Tuning a nanobody against the ubiquitin-like domain of DNA-DAMAGE INDUCIBLE 1

The target, this domain of the Arabidopsis thaliana protein: MRITVMTAGEQIITLDVDSQETVENVKALLEVESNVPIQQQQLLYNGNEMGNSDKLSALGVKDDDLLMMMVSNASS

The starting nanobody: QVQLVESGGGSVQAGGSLRLSCAASGTTSNIAVRGWFRQAPGKEREGVAALWLANGNIYYADSVKGRFTVSLDNAKNTVYLQMNSLKPEDTALYYCAAFALYRYGDLPPKVKVYWGQGTQVTVSA

Residues are numbered sequentially along each chain, not by an antibody scheme. The site is a sheet face where the target's Met6, Leu44, Leu66, Met68 and Met70 form a hydrophobic patch, bordered by Arg2, Glu10 and the loop from Asn46 to Glu49. The binder's CDR2 meets that loop, CDR3 lies across the strands, and the framework reaches the target's Val71 and Asn73.

However plausible they look, all structures and binding effects here are predictions, not measurements. Each step mutates the working design, the best so far, and is compared with it.

1. Should K110G be considered a downgrade from the starting design? No, it is predicted to be essentially a lateral move. Neither lysine nor glycine at this CDR3 position keeps a lasting contact with the target, so the side chain appears dispensable. The working design keeps Lys110.

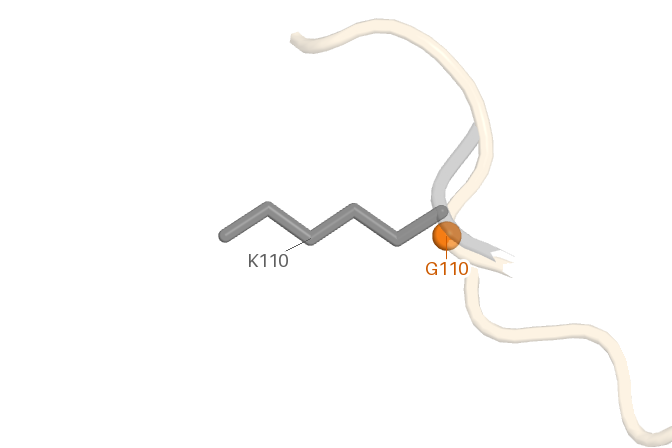
K110G is shown with no target residue close enough to draw; close-ups color the old side chain gray, the new one orange and target residues blue. Here and below, any dashes link polar atoms that lie close in one sampled model; only those that persist from model to model count as bonds in the text.

2. Would N57D bind less well than the working design? Yes, far less well in the prediction. Asn57 in CDR2 hydrogen-bonds to the backbone of the target's Asn46 and rests against Gly47. With aspartate, the complex cannot be modelled reliably. Aspartate keeps the shape but trades a hydrogen-bond donor for a negative charge, which may suit that backbone poorly. Asn57 stays.

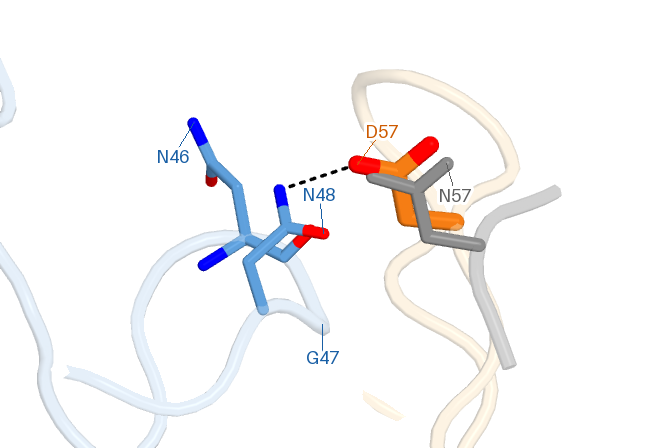
N57D is shown beside the target's Asn46, Gly47 and Asn48.

3. Does D106G reduce affinity? No, computed affinity seems steady. Asp106 in CDR3 hydrogen-bonds to the target's Arg2 through its backbone, whereas glycine only grazes that residue. The binder's Val111 meanwhile reaches the target's Leu66. Either these changes offset each other or neither matters much, and the mutation is not kept.

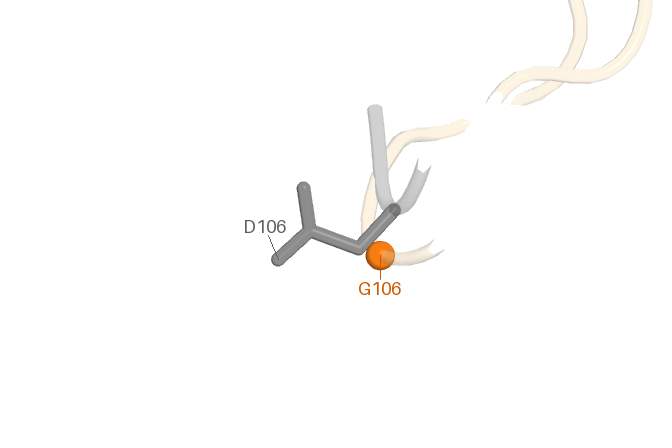
D106G is shown with no target residue within drawing range.

4. Would F99L+P108F leave the binder binding any differently? Yes, it is expected to bind more weakly. In CDR3, Phe99 lies against the target's Met68, and leucine adds Met6 and Leu66. Pro108 skims the target's Thr4 and Thr14, while phenylalanine settles on Arg2 and Thr14. Despite these and other gains, the framework's Glu44 and Gly47 lose their backbone hydrogen bonds to the target's Asn73 and Val71. That loss may outweigh the new packing, but neither mutation can be blamed alone. Both are dropped.

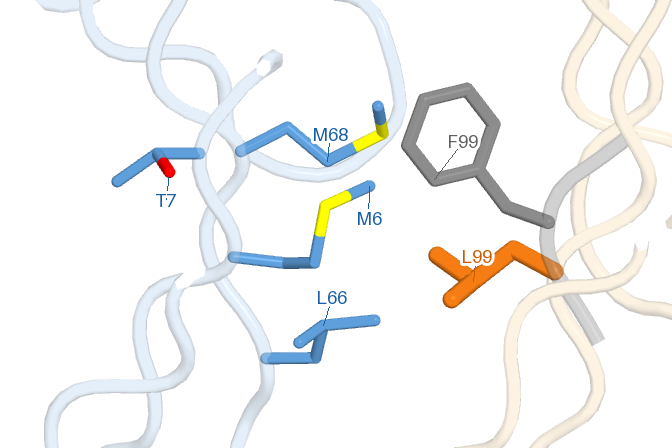
F99L is shown with the target's Met6, Thr7, Leu66 and Met68.

5. Is A100L a downgrade from the working design? No, the prediction puts them about level. Neither alanine nor the larger leucine engages the target consistently from this CDR3 position, so the extra bulk seems tolerated but unused. The working design is unchanged.

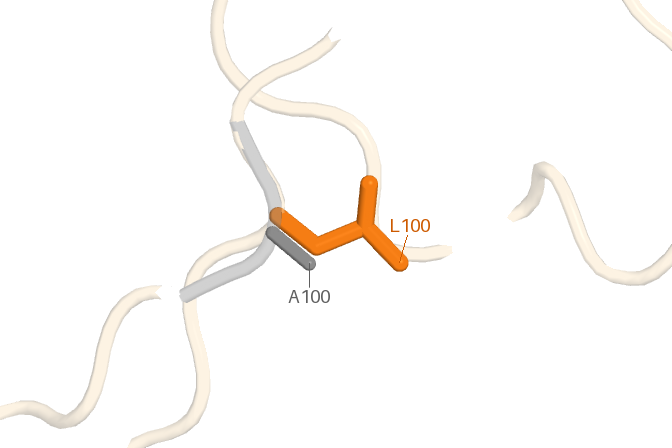
A100L is shown with no target residue near enough to include.

6. Would Y59Q bind less well? Yes, it is predicted to bind far less well. Tyr59 in CDR2 hydrogen-bonds to the target's Gln42 and covers Leu44 and Met70. The glutamine variant yields no trustworthy binding arrangement. Glutamine can hydrogen-bond too, so the missing ingredient is probably the broad ring over those hydrophobic side chains. Tyr59 remains.

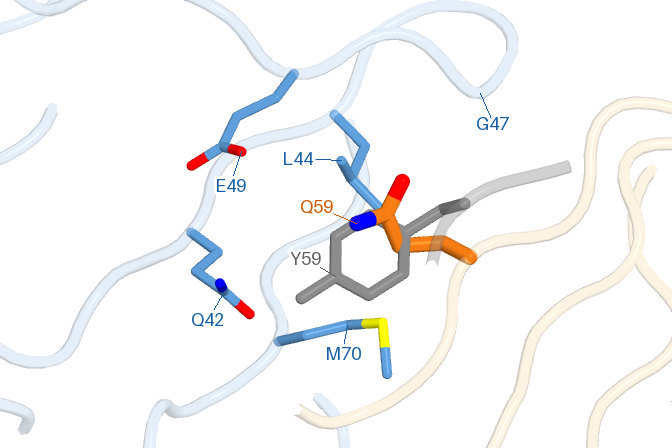
Y59Q is shown among the target's Gln42, Leu44, Gly47, Glu49 and Met70.

7. Does L101I reduce affinity? No, predicted affinity increases. Both leucine and isoleucine at this CDR3 position touch the target's Leu66, and the binder's Val111 now joins them. Isoleucine branches closer to the backbone and may seat the loop better. However, the same Val111 contact brought no benefit in step 3, so it does not fully explain the gain. L101I enters the working design.

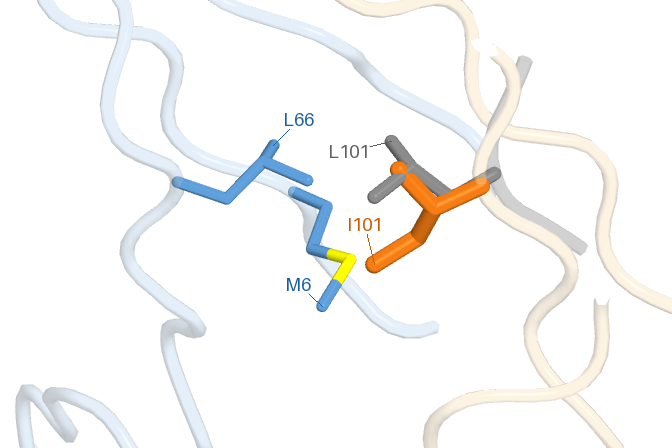
L101I is shown next to the target's Met6 and Leu66.

8. Would P109K change how the working design binds? Yes, it is modelled to bind more strongly. Pro109 in CDR3 sits against the target's Thr4 and Leu66, whereas lysine merely brushes Ile12. The binder's Pro108 leaves the target's Arg2 to take over Thr4 and Leu66, and Ile101 reaches the target's Met6. Hydrogen bonds from the binder's Arg103 and Asp106 to the target's Asp64 and Arg2 disappear. Removing a rigid proline plausibly lets the loop settle better on the hydrophobic patch. P109K is carried forward.

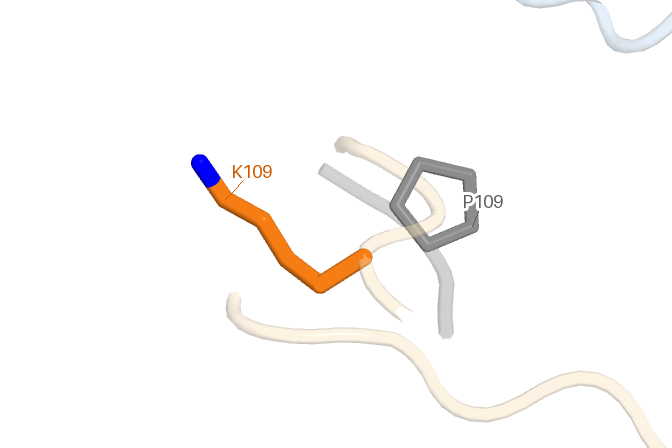
P109K is shown with the old binder laid onto the new pose and no target residue close enough to draw.

9. Should W52F count as a downgrade? No, it is computed to be a sideways move. Trp52 in CDR2 contacts the target's Leu44, Asn46, Gly47 and Met68, and phenylalanine reaches them all. A smaller aromatic ring apparently suffices, but without a gain the working design keeps Trp52.

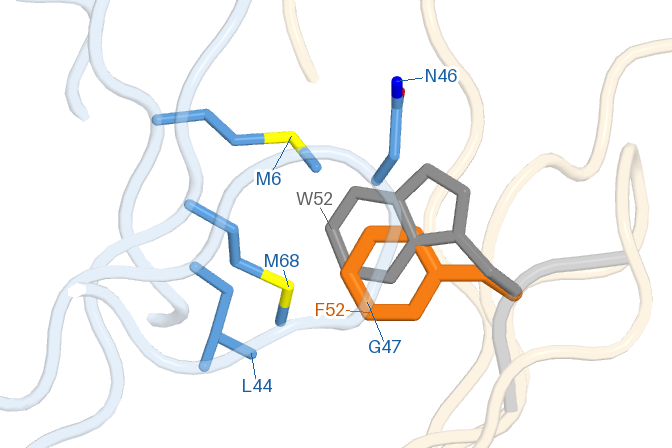
W52F is shown with the target's Met6, Leu44, Asn46, Gly47 and Met68.

10. Would F99Y+L107S bind less well than the working design? Yes, weaker binding is predicted. Phe99 by now touches the target's Met6, Ala8 and Met68; tyrosine gives up Ala8 and hydrogen-bonds to the Thr7 backbone. Also in CDR3, Leu107 leans on the target's Arg2, while serine only skims Asp64. Other contacts form, but the framework loses its hydrogen bonds to the target's Val71 and Asn73, echoing step 4. The mutations' effects cannot be separated, and neither is kept.

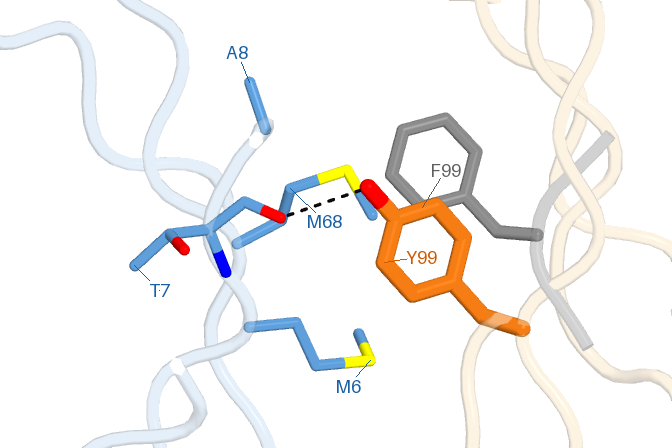
F99Y is shown beside the target's Met6, Thr7, Ala8 and Met68.

11. Does N55R reduce affinity? Yes, modelled affinity falls. Asn55 in CDR2 hydrogen-bonds to the backbone of the target's Asn46, which arginine hardly reaches. Arginine has donors to spare, but its long side chain probably puts them in the wrong place. Asn55 is retained.

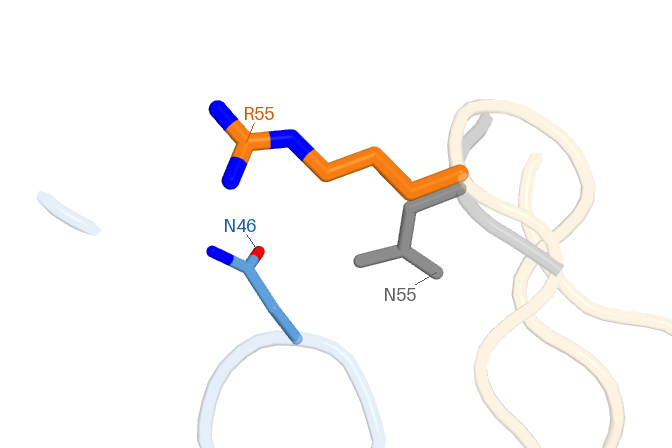
N55R is shown near the target's Asn46.

12. Would A100L+L107T bind any differently? Yes, more strongly, according to the prediction. Like alanine before it, Leu100 stays clear of the target. At binder position 107, threonine replaces leucine's packing against the target's Arg2 with a hydrogen bond, a natural role for a hydroxyl beside arginine. That bond is a plausible cause, since A100L was neutral in step 5. Still, that was an earlier design, and L107T is not tested alone. Both mutations join the working design.

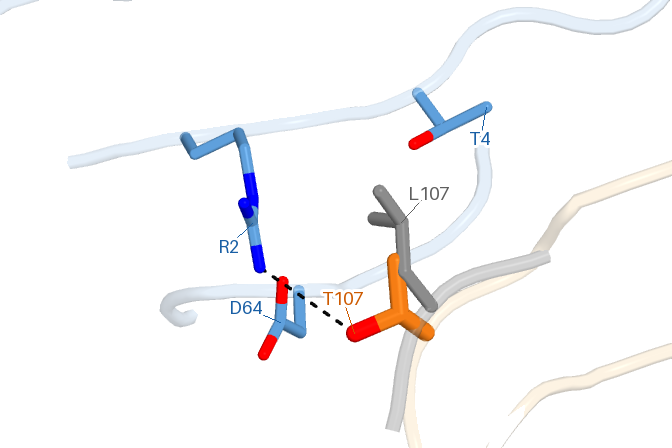
L107T is shown with the target's Arg2, Thr4 and Asp64.

13. Is W52T+N57Q a downgrade? Yes, a severe one in the prediction. In CDR2, Trp52 spans the target's Leu44, Asn46, Gly47 and Met68, while Asn57 bonds to the Asn46 backbone and touches Gly47. The variant has no dependable modelled complex. Threonine removes the ring and glutamine pushes the amide farther out, so either or both could be responsible. The pair is discarded.

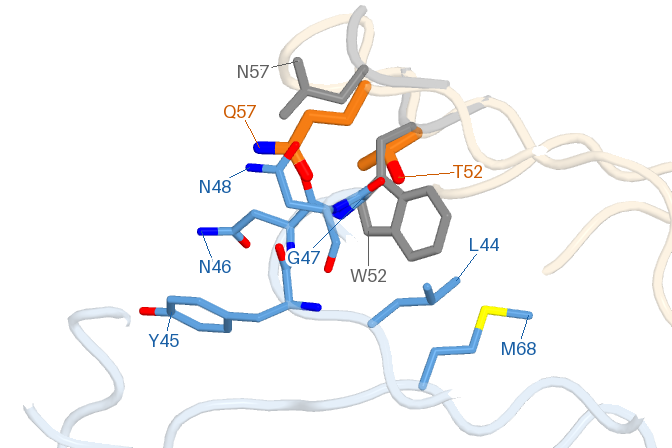
W52T+N57Q is laid onto the earlier design's pose, beside the target's Leu44, Tyr45, Asn46, Gly47, Asn48 and Met68.

14. Would W52H bind less well? No, it is expected to bind about as well. Histidine keeps tryptophan's contacts with the target's Asn46 and Gly47 but loses Leu44 and Met68. Together with step 9, this suggests that a flat ring against the target's loop matters more here than hydrophobic reach. Trp52 stays.

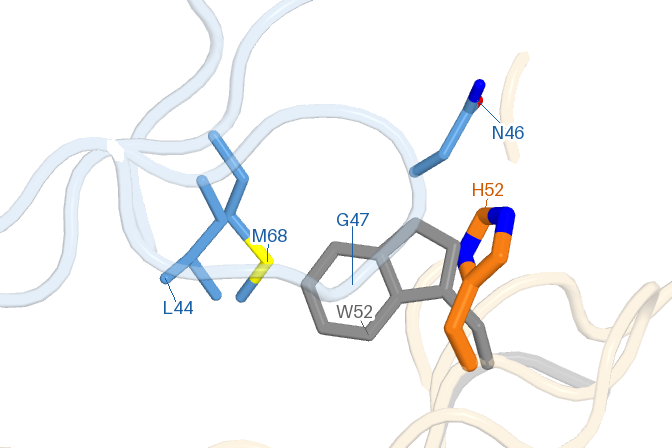
W52H is shown with the target's Leu44, Asn46, Gly47 and Met68.

15. Does T107E reduce affinity? Yes, predicted affinity drops sharply. The hydrogen bond from the binder's Thr107 to the target's Arg2 vanishes, and the binder's Val113 loses touch with the target's Ala8. Glutamate might seem an ideal partner for arginine, yet it makes no lasting contact. Its length, or repulsion from the target's nearby Asp64, could be the obstacle. Thr107 is kept.

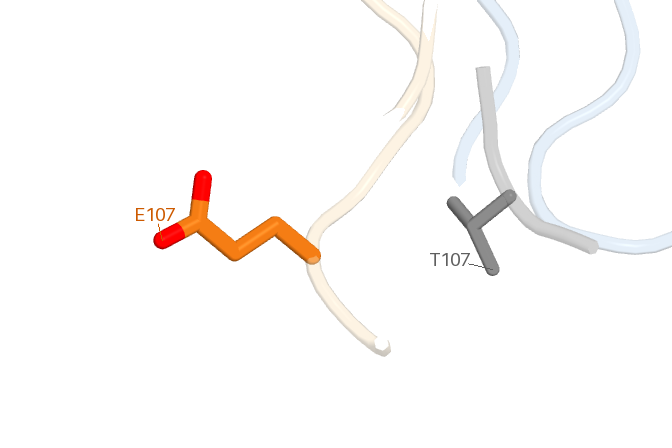
T107E is shown with the old binder laid onto the new pose and no target residue within drawing range.

16. Would Y59V+F99Q bind any differently? Yes, far more weakly by prediction. The binder's Tyr59 now covers the target's Gln42, Leu44, Glu49 and Met70, and Phe99 covers Met6, Ala8 and Met68. With valine and glutamine, no convincing complex emerges. Removing both rings probably leaves the hydrophobic patch poorly covered, though their shares of the loss are unknown. Neither mutation is adopted.

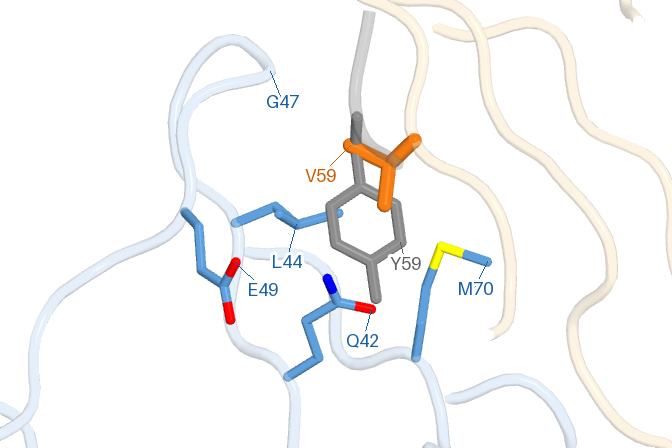
Y59V is shown among the target's Gln42, Leu44, Gly47, Glu49 and Met70.

The best design overall comes from step 12, carries A100L+L101I+L107T+P109K and is predicted to bind far better than the start: QVQLVESGGGSVQAGGSLRLSCAASGTTSNIAVRGWFRQAPGKEREGVAALWLANGNIYYADSVKGRFTVSLDNAKNTVYLQMNSLKPEDTALYYCAAFLIYRYGDTPKKVKVYWGQGTQVTVSA

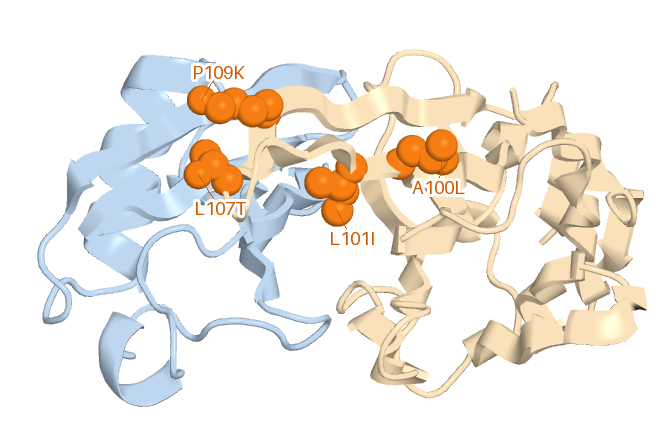
The final complex shows the target in pale blue, the binder in pale orange and side chains that differ from the start as orange spheres.

What does this target want from a binder? The predictions favor hydrophobic cover for its sheet: Tyr59 over the target's Leu44 and Met70, Phe99 over Met6 and Met68, and Ile101 and Pro108 against Leu66. Phe99 is the less certain of the rings, since it only changes alongside other mutations. At the target's Asn46 loop, they favor the short, neutral amides of Asn55 and Asn57, plus a ring at binder position 52, whether tryptophan, phenylalanine or histidine.

Within CDR3, the predictions favor lysine over proline at 109 and, alongside Leu100, threonine at 107 facing the target's Arg2. Binder positions 100, 106 and 110 tolerate the single changes tried. The framework's hydrogen bonds to the target's Val71 and Asn73 look worth preserving, as both variants seen to lose them fare worse.

The predictions argue against a negative charge at binder position 57 or 107, arginine at 55, and removing the ring at 59. Extra contacts alone are a poor guide, because they can arrive at the expense of others across the interface.